# A helical minibinder for a PAS domain S-box protein

The target was a PAS domain S-box protein from Bacteroidota, or possibly one portion of it. Its binding site was a broad, mostly helical surface, with hydrophobic patches among charged side chains.

Target sequence: MNRYQEIEIAVDKTEVERLKAVHSFLEIDFEKRKEFQDIVDLAARLCNKPVALITLLDENENWIKVRSGVNHQVMPRRTSFCQYAINQDEMTIIPDTVQDHRFDDNDLVHQDPNVRFYAGAPLALGSGLKLGTLCLFDVTPGNLDEIQKSTLTVLARQVVFLMELELSRQLLEKQMQDIKAKNESLIKIAYIQSHNIRQPLTSIMALVNLIKDGYQEVNEEWIHMISEATNTLDQRIHEIVKESLAEKDIKALRFNKMVEEIEDYAILLLDRNGNVENWNKGAEILKGYKAHEIIGKNFSVFYTHPDLVNKVPESLIQQAVMSGVAKNEGWRLRKDGSRFWGSILITAIHNDSGEVIGFTKVTRLLANDNSDTGL

The starting binder had 64 residues arranged in two helices: MSFIEQLDYYFKIFLYMIKELVKLIIKIYRNDKDNKKEIIEVLDYLEKVIKRFLDDIDYFFLKN

Predicted complex (target, then binder):
């Protein structure tokens, strides 16, 4: 066994995790996504190199997933330049391969195609795992200037973002198919949120087109405008999941337009004192009040006289405050005075400071097995 | 990951792609203000990223 084979025997936990990640991304159809080819072509042009590749480094093979200037799809890992590039965070630049002893026995250097220059930017996940490279080759010695190095680094990040985007798109598509079958209202929420980001996107597009179409030159004013539009996009995207919200906004998230249309569950919003603040269609159907008849009244109006004497509404609010939730099963009153047997869940709503600012109450009609038979 | 969290993650990937390309354009401009050709090549790619983002929004939410 020679010294080159000993490298392949060594196994560590990080390499096992890296290979698992590589195998998940090998399933991507890189040829179907023109953006990968666009990145590779852009890297070659801006860095003035004849060959650019996206590679994924497997256990024994270096997979050439996207290429400019070559026709090979795979080569042995042992002879690849990428095996060294994935061992560091910084770009690997080999200005002249014949001056580098690591490649004394390398067929890519000493035989056709006679590689003399290599630059490889690692394709690093947020975890630090390095899957492969965006790399450049030339048959003449060379280097990259500081802008070319920055360009290759940014484009390598774009490759990783595109790879992550493809996997995230597949998962999102599956989740949307499942939700479409089961929850049309959640799709409407996602639609509203996607509309909030459309305006800053079209603003950035308009600014790009001003330069491309010759109506404006790149200057400090244009840089300010595109930076501001990008910051607006950033702000709108981060508003989708926001932990610091005004009390009104927190309650609006809990009692949104989707909840208003639900018919199968009576859902209502209560203030700190148990007064009704909002009222969905299911609550109207089950309890018989229209929203304008009940908003501002205390939720104790739904309780029977014995339960009022025993302070059941007050105890449920206290339990929700102390424990975050209160569950109850019992008789409740409709507007017309008739009774129904319900399952009740009261959940406390907290602001960012942890203070209780109100409650949601969900009521479901239960089967008549335990009901009083209309006497 | 919930559907809303997965949607947020998906949109953030595009956000970071756009932010990095804008930063690169600024860096090219500051290095040599006459690098118009290089800036336009990066703008061409940025335009494609934005068009893809808009197309994906339409695909997920206007057609389905």
């Amino acid at each position: 066994m020679n010294r080159y084979q000993e490298i392949e025997i060594a196994v560590d936990k990080t390499e096992v995790e890296r290979l698992k990640a590589v195998h998940s991304f090998l399933e991507i159809d890189f040829e179907k996504r023109k953006e990968f080819q666009d990145i590779v072509d852009l890297a070659a042009r801006l860095c003035n190199k004849p060959v650019a590749l996206i590679t994924l480094l497997d256990e024994n093979e270096n997979w050439i997933k996207v290429r400019s200037g070559v026709n090979h799809q795979v080569m042995p890992r042992r002879t690849s330049f990428c095996q060294y590039a994935i061992n560091q965070d910084e770009m690997t630049i080999i200005p002249d391969t014949v001056q580098d002893h690591r490649f004394d026995d390398n067929d890519l250097v000493h035989q056709d195609p006679n590689v003399r220059f290599y630059a490889g930017a690692p394709l690093a996940l947020g975890s630090g795992l390095k899957l492969g490279t965006l790399c450049l080759f030339d048959v003449t010695p060379g280097n990259l200037d500081e802008i070319q190095k920055s360009t290759l680094t940014v484009l390598a990040r774009q490759v990783v973002f595109l790879m992550e985007l493809e996997l995230s798109r597949q998962l999102l598509e599956k989740q949307m198919q499942d939700i479409k079958a089961k929850n049309e209202s959640l799709i409407k929420i996602a639609y509203i949120q996607s509309h909030n980001i459309r305006q800053p996107l079209t603003s950035i597009m308009a600014l790009v087109n001003l330069i491309k179409d010759g109506y404006q030159e790149v200057n400090e004013e244009w840089i300010h405008m595109i930076s501001e539009a990008t910051n607006t996009l950033d702000q709108r995207i981060h508003e989708i999941v926001k932990e610091s919200l005004a009390e009104k906004d927190i309650k609006a998230l809990r009692f949104n337009k989707m909840v208003e249309e639900i018919e199968d569950y009576a859902i209502l919003l209560l203030d700190r004192n148990g007064n009704v603040e909002n009222w969905n269609k299911g609550a109207e159907i089950l309890k018989g009040y229209k929203a304008h008849e009940i908003i501002g009244k205390n939720f104790s109006v739904f309780y029977t006289h014995p339960d009022l004497v025993n302070k059941v509404p007050e105890s449920l609010i206290q339990q929700a405050v102390m424990s975050g939730v209160a569950k109850n099963e019992g008789w409740r009153l409709r507007k017309d005075g008739s009774r129904f047997w319900g399952s009740i869940l009261i959940t406390a709503i907290h602001n960012d400071s942890g203070e209780v600012i109100g409650f949601t109450k969900v009521t479901r009609l239960l089967a008549n097995d335990n009901s009083d038979t209309g006497l | 990951m919930s559907f809303i969290e997965q949607l947020d993650y998906y949109f953030k990937i595009f956000l970071y792609m756009i932010k990095e390309l804008v930063k690169l354009i600024i860096k090219i401009y500051r290095n040599d203000k006459d690098n118009k050709k290089e800036i336009i090549e990066v703008l061409d790619y940025l335009e494609k990223v934005i068009k893809r983002f808009l197309d994906d929004i339409d695909y997920f939410f206007l057609k389905n």

All structures were computed rather than measured, and the effects of sequence changes were likewise inferred from the modelled interfaces. Each round applied three changes to the best design so far and was compared with it, so outcomes belonged to whole sets.

## The outer contacts of both helices

Round 1 changed binder isoleucine 13 to leucine, valine 22 to isoleucine and phenylalanine 60 to tyrosine. Predicted binding was essentially unchanged. Leu13 kept the same neighbours, while the larger Ile22 also reached target Thr230. Tyr60 hydrogen-bonded to target Arg169 but left Leu172 and Met176, perhaps an even trade. The starting design was retained.

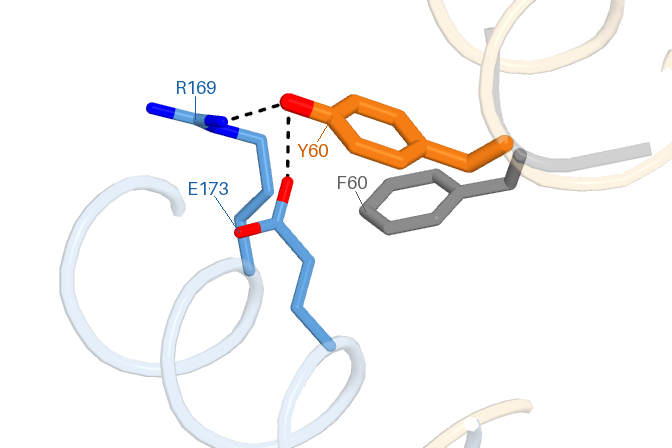
Phenylalanine 60 to tyrosine beside target Arg169 and Glu173, with the old binder overlaid on the new pose, the old side chain gray, the new one orange and target residues blue. Each close-up shows one of several predicted models, with close polar atoms joined by dashes; some don't hold up in repeat predictions, and the text doesn't count them.

In round 2, glutamate 41 to aspartate, aspartate 56 to glutamate and phenylalanine 61 to tyrosine made little difference to predicted binding. Both acids kept their salt bridges, to target Arg45 and Arg169 respectively, suggesting that either length could serve. Tyr61 lost target Met176 but held its other partners. None of the changes was kept.

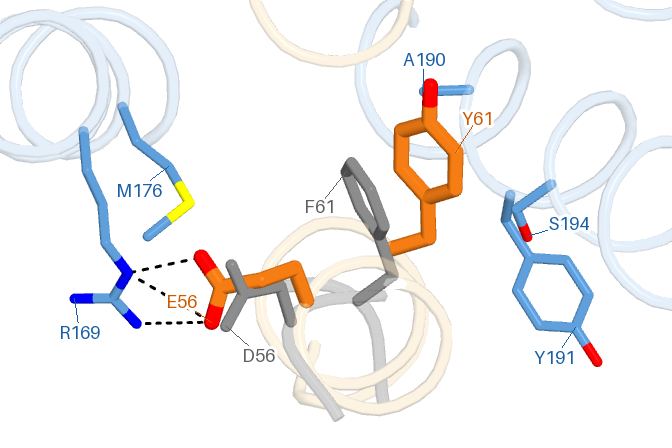
Phenylalanine 61 to tyrosine and aspartate 56 to glutamate, with target Arg169, Met176, Ala190, Tyr191 and Ser194.

Round 3 combined tyrosine 29 to tryptophan, leucine 43 to tyrosine and arginine 52 to lysine, and was computed to be unfavorable. Trp29 gained a hydrogen bond to the backbone of target Val218, and Tyr43 exchanged target Lys212 for Val218. Lys52 lost the salt bridge to target Glu35 while remaining near the positive Arg33. Repulsion without a compensating ion pair may have hurt, and the set was dropped.

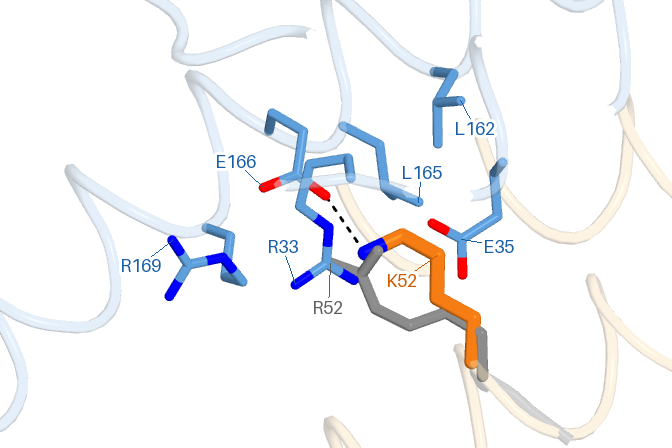
Arginine 52 to lysine among target residues including Arg33, Glu35, Leu162 and Leu165.

## The neighbouring ends of the binder

Round 4 changed glutamine 6 to arginine, aspartate 8 to lysine and glutamate 20 to aspartate. Predicted binding improved. Arg6 still lay against target Leu171 and Leu172, but hydrogen-bonded to Gln175 instead of Ser168. Lys8 donated a hydrogen bond to the backbone of target Ile240, which a charged aspartate side chain could not do. Asp20 preserved the salt bridge to target Arg157 and added contact with Val154. The long basic side chains may have helped by laying their carbon stems on hydrophobic surface while reaching polar partners. This became the best design so far.

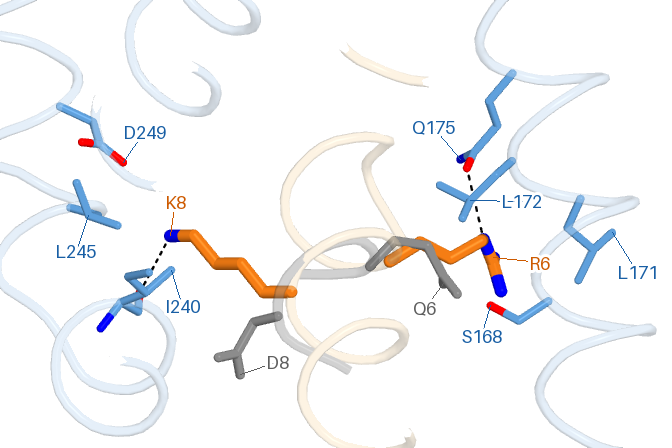
Glutamine 6 to arginine and aspartate 8 to lysine, with target Ser168, Leu171, Leu172, Gln175 and Ile240.

Isoleucine 18 to valine, glutamate 38 to alanine and phenylalanine 60 to leucine followed in round 5, and were computed to be favorable. Val18 maintained contact with target Leu233. Ala38 only grazed target Leu46, and removing a charge from beside that nonpolar residue may have helped. Leu60 rested against target Arg169 and Glu173, whereas phenylalanine had met Leu172 and Met176. The contacts singled out no cause. All three changes were carried forward.

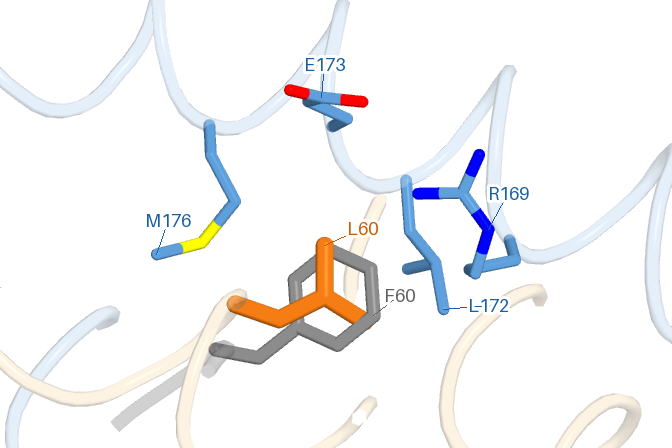
Phenylalanine 60 to leucine beside target Arg169, Leu172, Glu173 and Met176.

## Aromatic contacts and their surroundings

Round 6 introduced tyrosine 10 to arginine, tyrosine 45 to phenylalanine and phenylalanine 61 to leucine, which together reduced predicted binding. Arg10 kept its neighbours and bonded to the backbone of target Leu165, but brought positive charge toward Arg169. Phe45 retained its partners and added target Gln158. Leu61 no longer reached target Met176 or Ser194. Losing the ring at position 10 or 61 was a plausible cost, and the set was discarded.

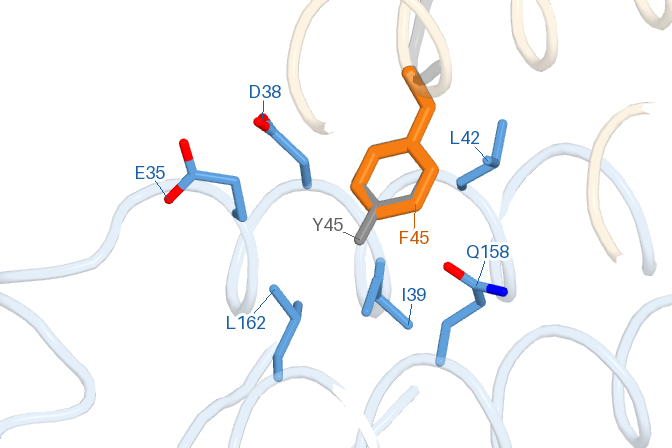
Tyrosine 45 to phenylalanine among target Glu35, Asp38, Ile39, Leu42 and Gln158.

With methionine 1 to glutamine, tyrosine 10 to isoleucine and glutamate 41 to arginine, round 7 left predicted binding about level. Residue 1 bonded to target Gln175 through its backbone, so its side chain probably mattered little. Ile10 lost target Arg169 but still covered Leu165, Ser168 and Leu172. Arg41 turned a salt bridge with target Arg45 into a pairing of like charges, suggesting that this bridge had contributed little. The round 5 design stayed.

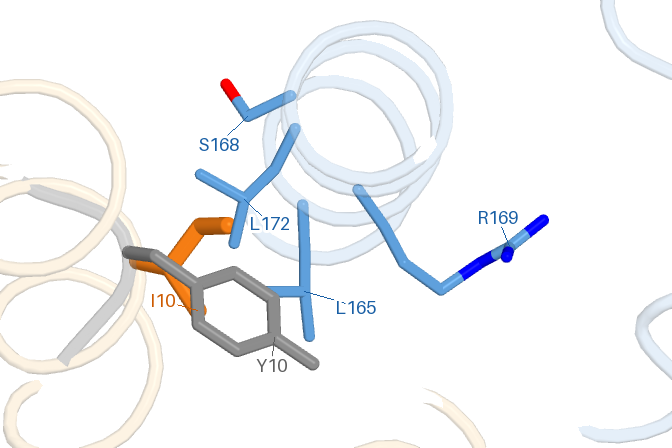
Tyrosine 10 to isoleucine against target Leu165, Ser168, Arg169 and Leu172.

Round 8 changed phenylalanine 11 to arginine, lysine 12 to glutamate and isoleucine 57 to leucine. Predicted binding hardly moved. Arg11 stayed against target Ser194 and Ile197, and a new hydrogen bond to Asn196 may have offset the missing ring. Glu12 bonded to target His238, where lysine had only brushed Ile237, and Leu57 still met target Ser194. The changes were not adopted.

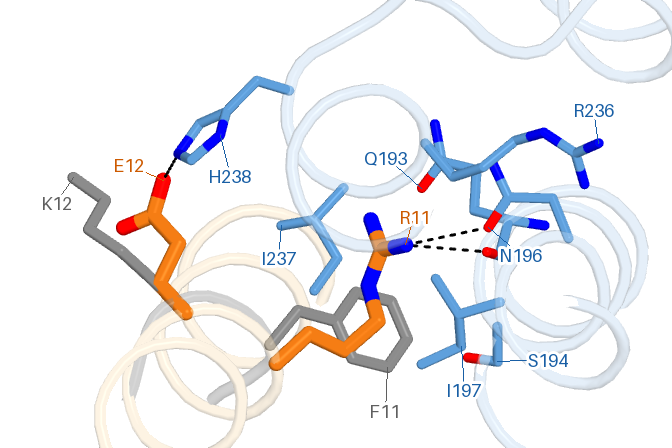
Phenylalanine 11 to arginine and lysine 12 to glutamate, with target Ser194, Asn196, Ile197, Ile237 and His238.

## The middle of the first helix

In round 9, methionine 17 to valine, lysine 19 to proline and leucine 60 to phenylalanine greatly reduced predicted binding. Val17 lost target Leu162. Pro19 touched target Thr230 but gave up the salt bridge to Asp234. Proline also lacks the amide hydrogen needed within a helix, making it the likeliest cause, although it was not tested alone. Phe60 regained target Leu172 and Met176, contacts that earlier designs had accommodated. The set was rejected.

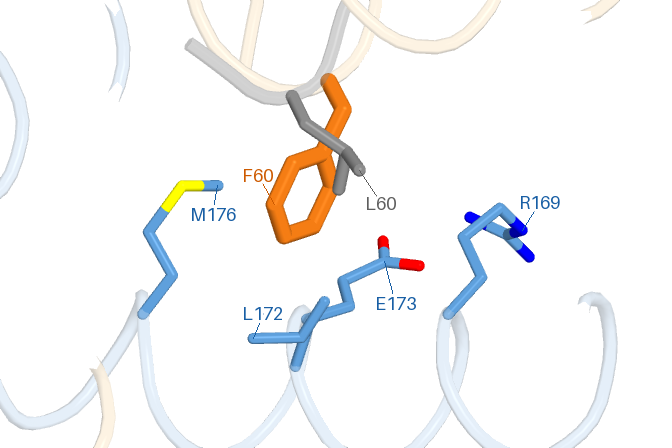
Leucine 60 to phenylalanine beside target Arg169, Leu172, Glu173 and Met176.

Round 10 tried isoleucine 4 to leucine, tyrosine 10 to phenylalanine and tyrosine 16 to leucine, with no appreciable effect on predicted binding. Each replacement kept its predecessor's partners, including target Leu186 for Leu4 and target Phe161 for Leu16. Neither the hydroxyl at position 10 nor the ring at 16 appeared essential. The best design so far remained in place.

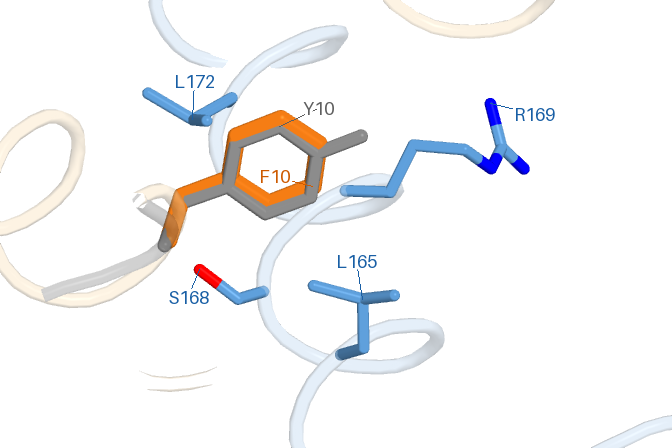
Tyrosine 10 to phenylalanine against target Leu165, Ser168, Arg169 and Leu172.

After isoleucine 13 to valine, isoleucine 25 to threonine and valine 42 to isoleucine in round 11, predicted binding was again about the same. Val13 lost target Glu164, Thr25 still touched target Trp222, and Ile42 sat more snugly against target Leu42 and Leu46. Small losses and gains may have cancelled, and nothing was carried forward.

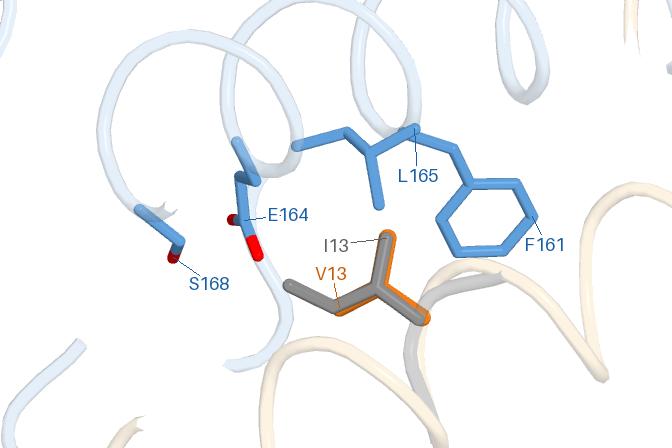
Isoleucine 13 to valine beside target Phe161, Glu164, Leu165 and Ser168.

## The hydrophobic centre and its charged border

Round 12 changed arginine 6 to tyrosine, valine 18 to isoleucine and leucine 54 to glutamine. The combination was computed to be unfavorable. Tyr6 lost the hydrogen bond to target Gln175, although its backbone bonded to Ser168. Ile18 still met target Leu233. The polar Gln54 left target Leu201 and scarcely reached Arg198. The losses at positions 6 and 54 offered likely explanations, and the variant was set aside.

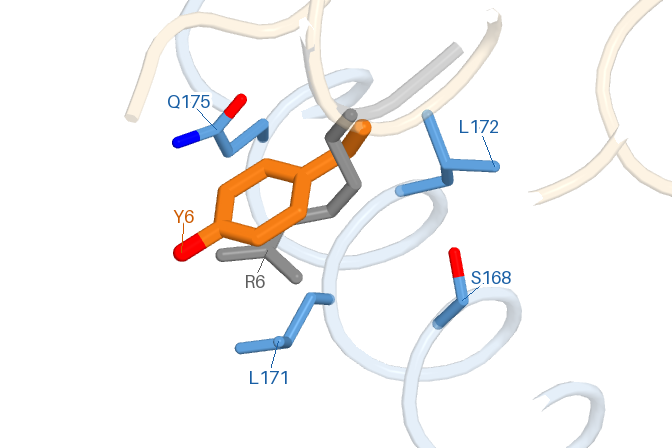
Arginine 6 to tyrosine with target Ser168, Leu171, Leu172 and Gln175.

Round 13 changed aspartate 44 to glutamate, aspartate 56 to tyrosine and aspartate 58 to glutamate, and predicted binding fell. The respective salt bridges to target Lys212, Arg33 and Arg198 all disappeared. A hydrogen bond from Tyr56 to the backbone of target Arg169 apparently did not compensate. Because both glutamates preserved charge, their lost bridges suggested that length mattered too. The aspartates stayed.

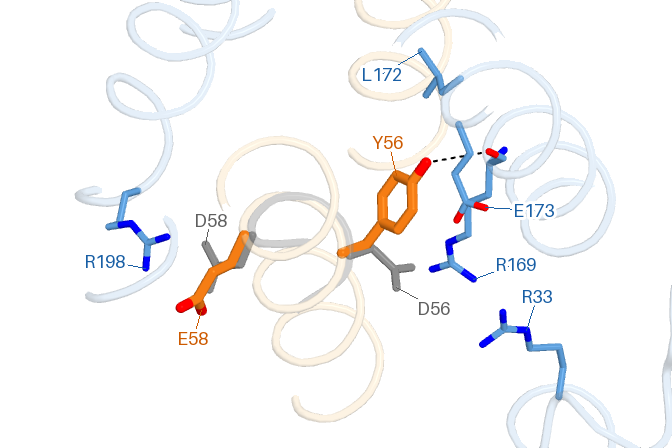
Aspartate 56 to tyrosine and aspartate 58 to glutamate, with target Arg33, Arg169, Glu173 and Arg198.

Tyrosine 10 to isoleucine, phenylalanine 14 to tryptophan and leucine 21 to threonine made up round 14, which reduced predicted binding. Ile10 kept its neighbours and had been tolerated in round 7, pointing toward the other changes. The bulkier Trp14 met target Leu165 instead of Leu201, while Thr21 nearly lost target Gln158. Binder Tyr45 also shifted from target Glu35 and Asp38 to Gln158, suggesting disturbed packing. These changes were dropped.

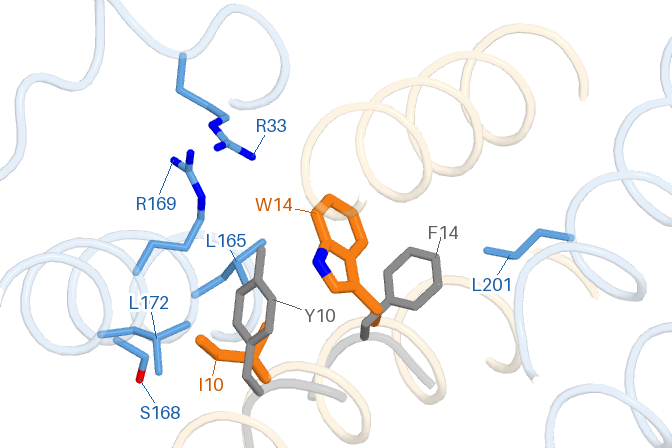
Tyrosine 10 to isoleucine and phenylalanine 14 to tryptophan, with target Leu165, Ser168, Arg169, Leu172 and Leu201.

## The whole interface

The best design overall came from round 5 and carried Arg6, Lys8, Val18, Asp20, Ala38 and Leu60. Its predicted binding was greatly improved over the start, and its interface was modelled with confidence.

Final sequence: MSFIERLKYYFKIFLYMVKDLVKLIIKIYRNDKDNKKAIIEVLDYLEKVIKRFLDDIDYLFLKN

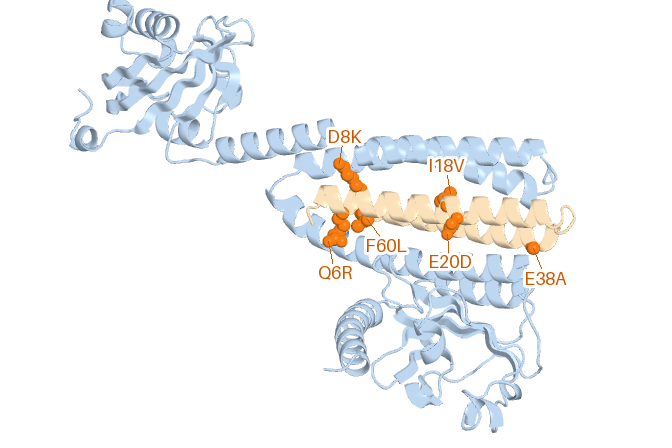
The final complex, with the target pale blue, the binder pale orange and side chains that differ from the start as orange spheres.

The predictions favored two unbroken helices with broad hydrophobic contact. Binder Phe3, Leu7 and Tyr10 surrounded target Leu172, binder Phe14, Ile50 and Leu54 gathered at target Leu201, and binder Phe61 spanned target Met176 and Tyr191. Positions 10, 13 and 16 accepted alternative hydrophobic side chains. As sets, long basic residues at 6 and 8 with aspartate at 20 were preferred, as were smaller nonpolar residues at 18, 38 and 60.

At the borders, the models favored keeping the salt bridges of binder Lys19, Asp44, Arg52, Asp56 and Asp58, where even swaps that preserved charge could break a pair. Although no change was tested alone, the predictions argued against extra bulk at 14, polar replacements for Leu21 or Leu54 and, above all, proline within the first helix.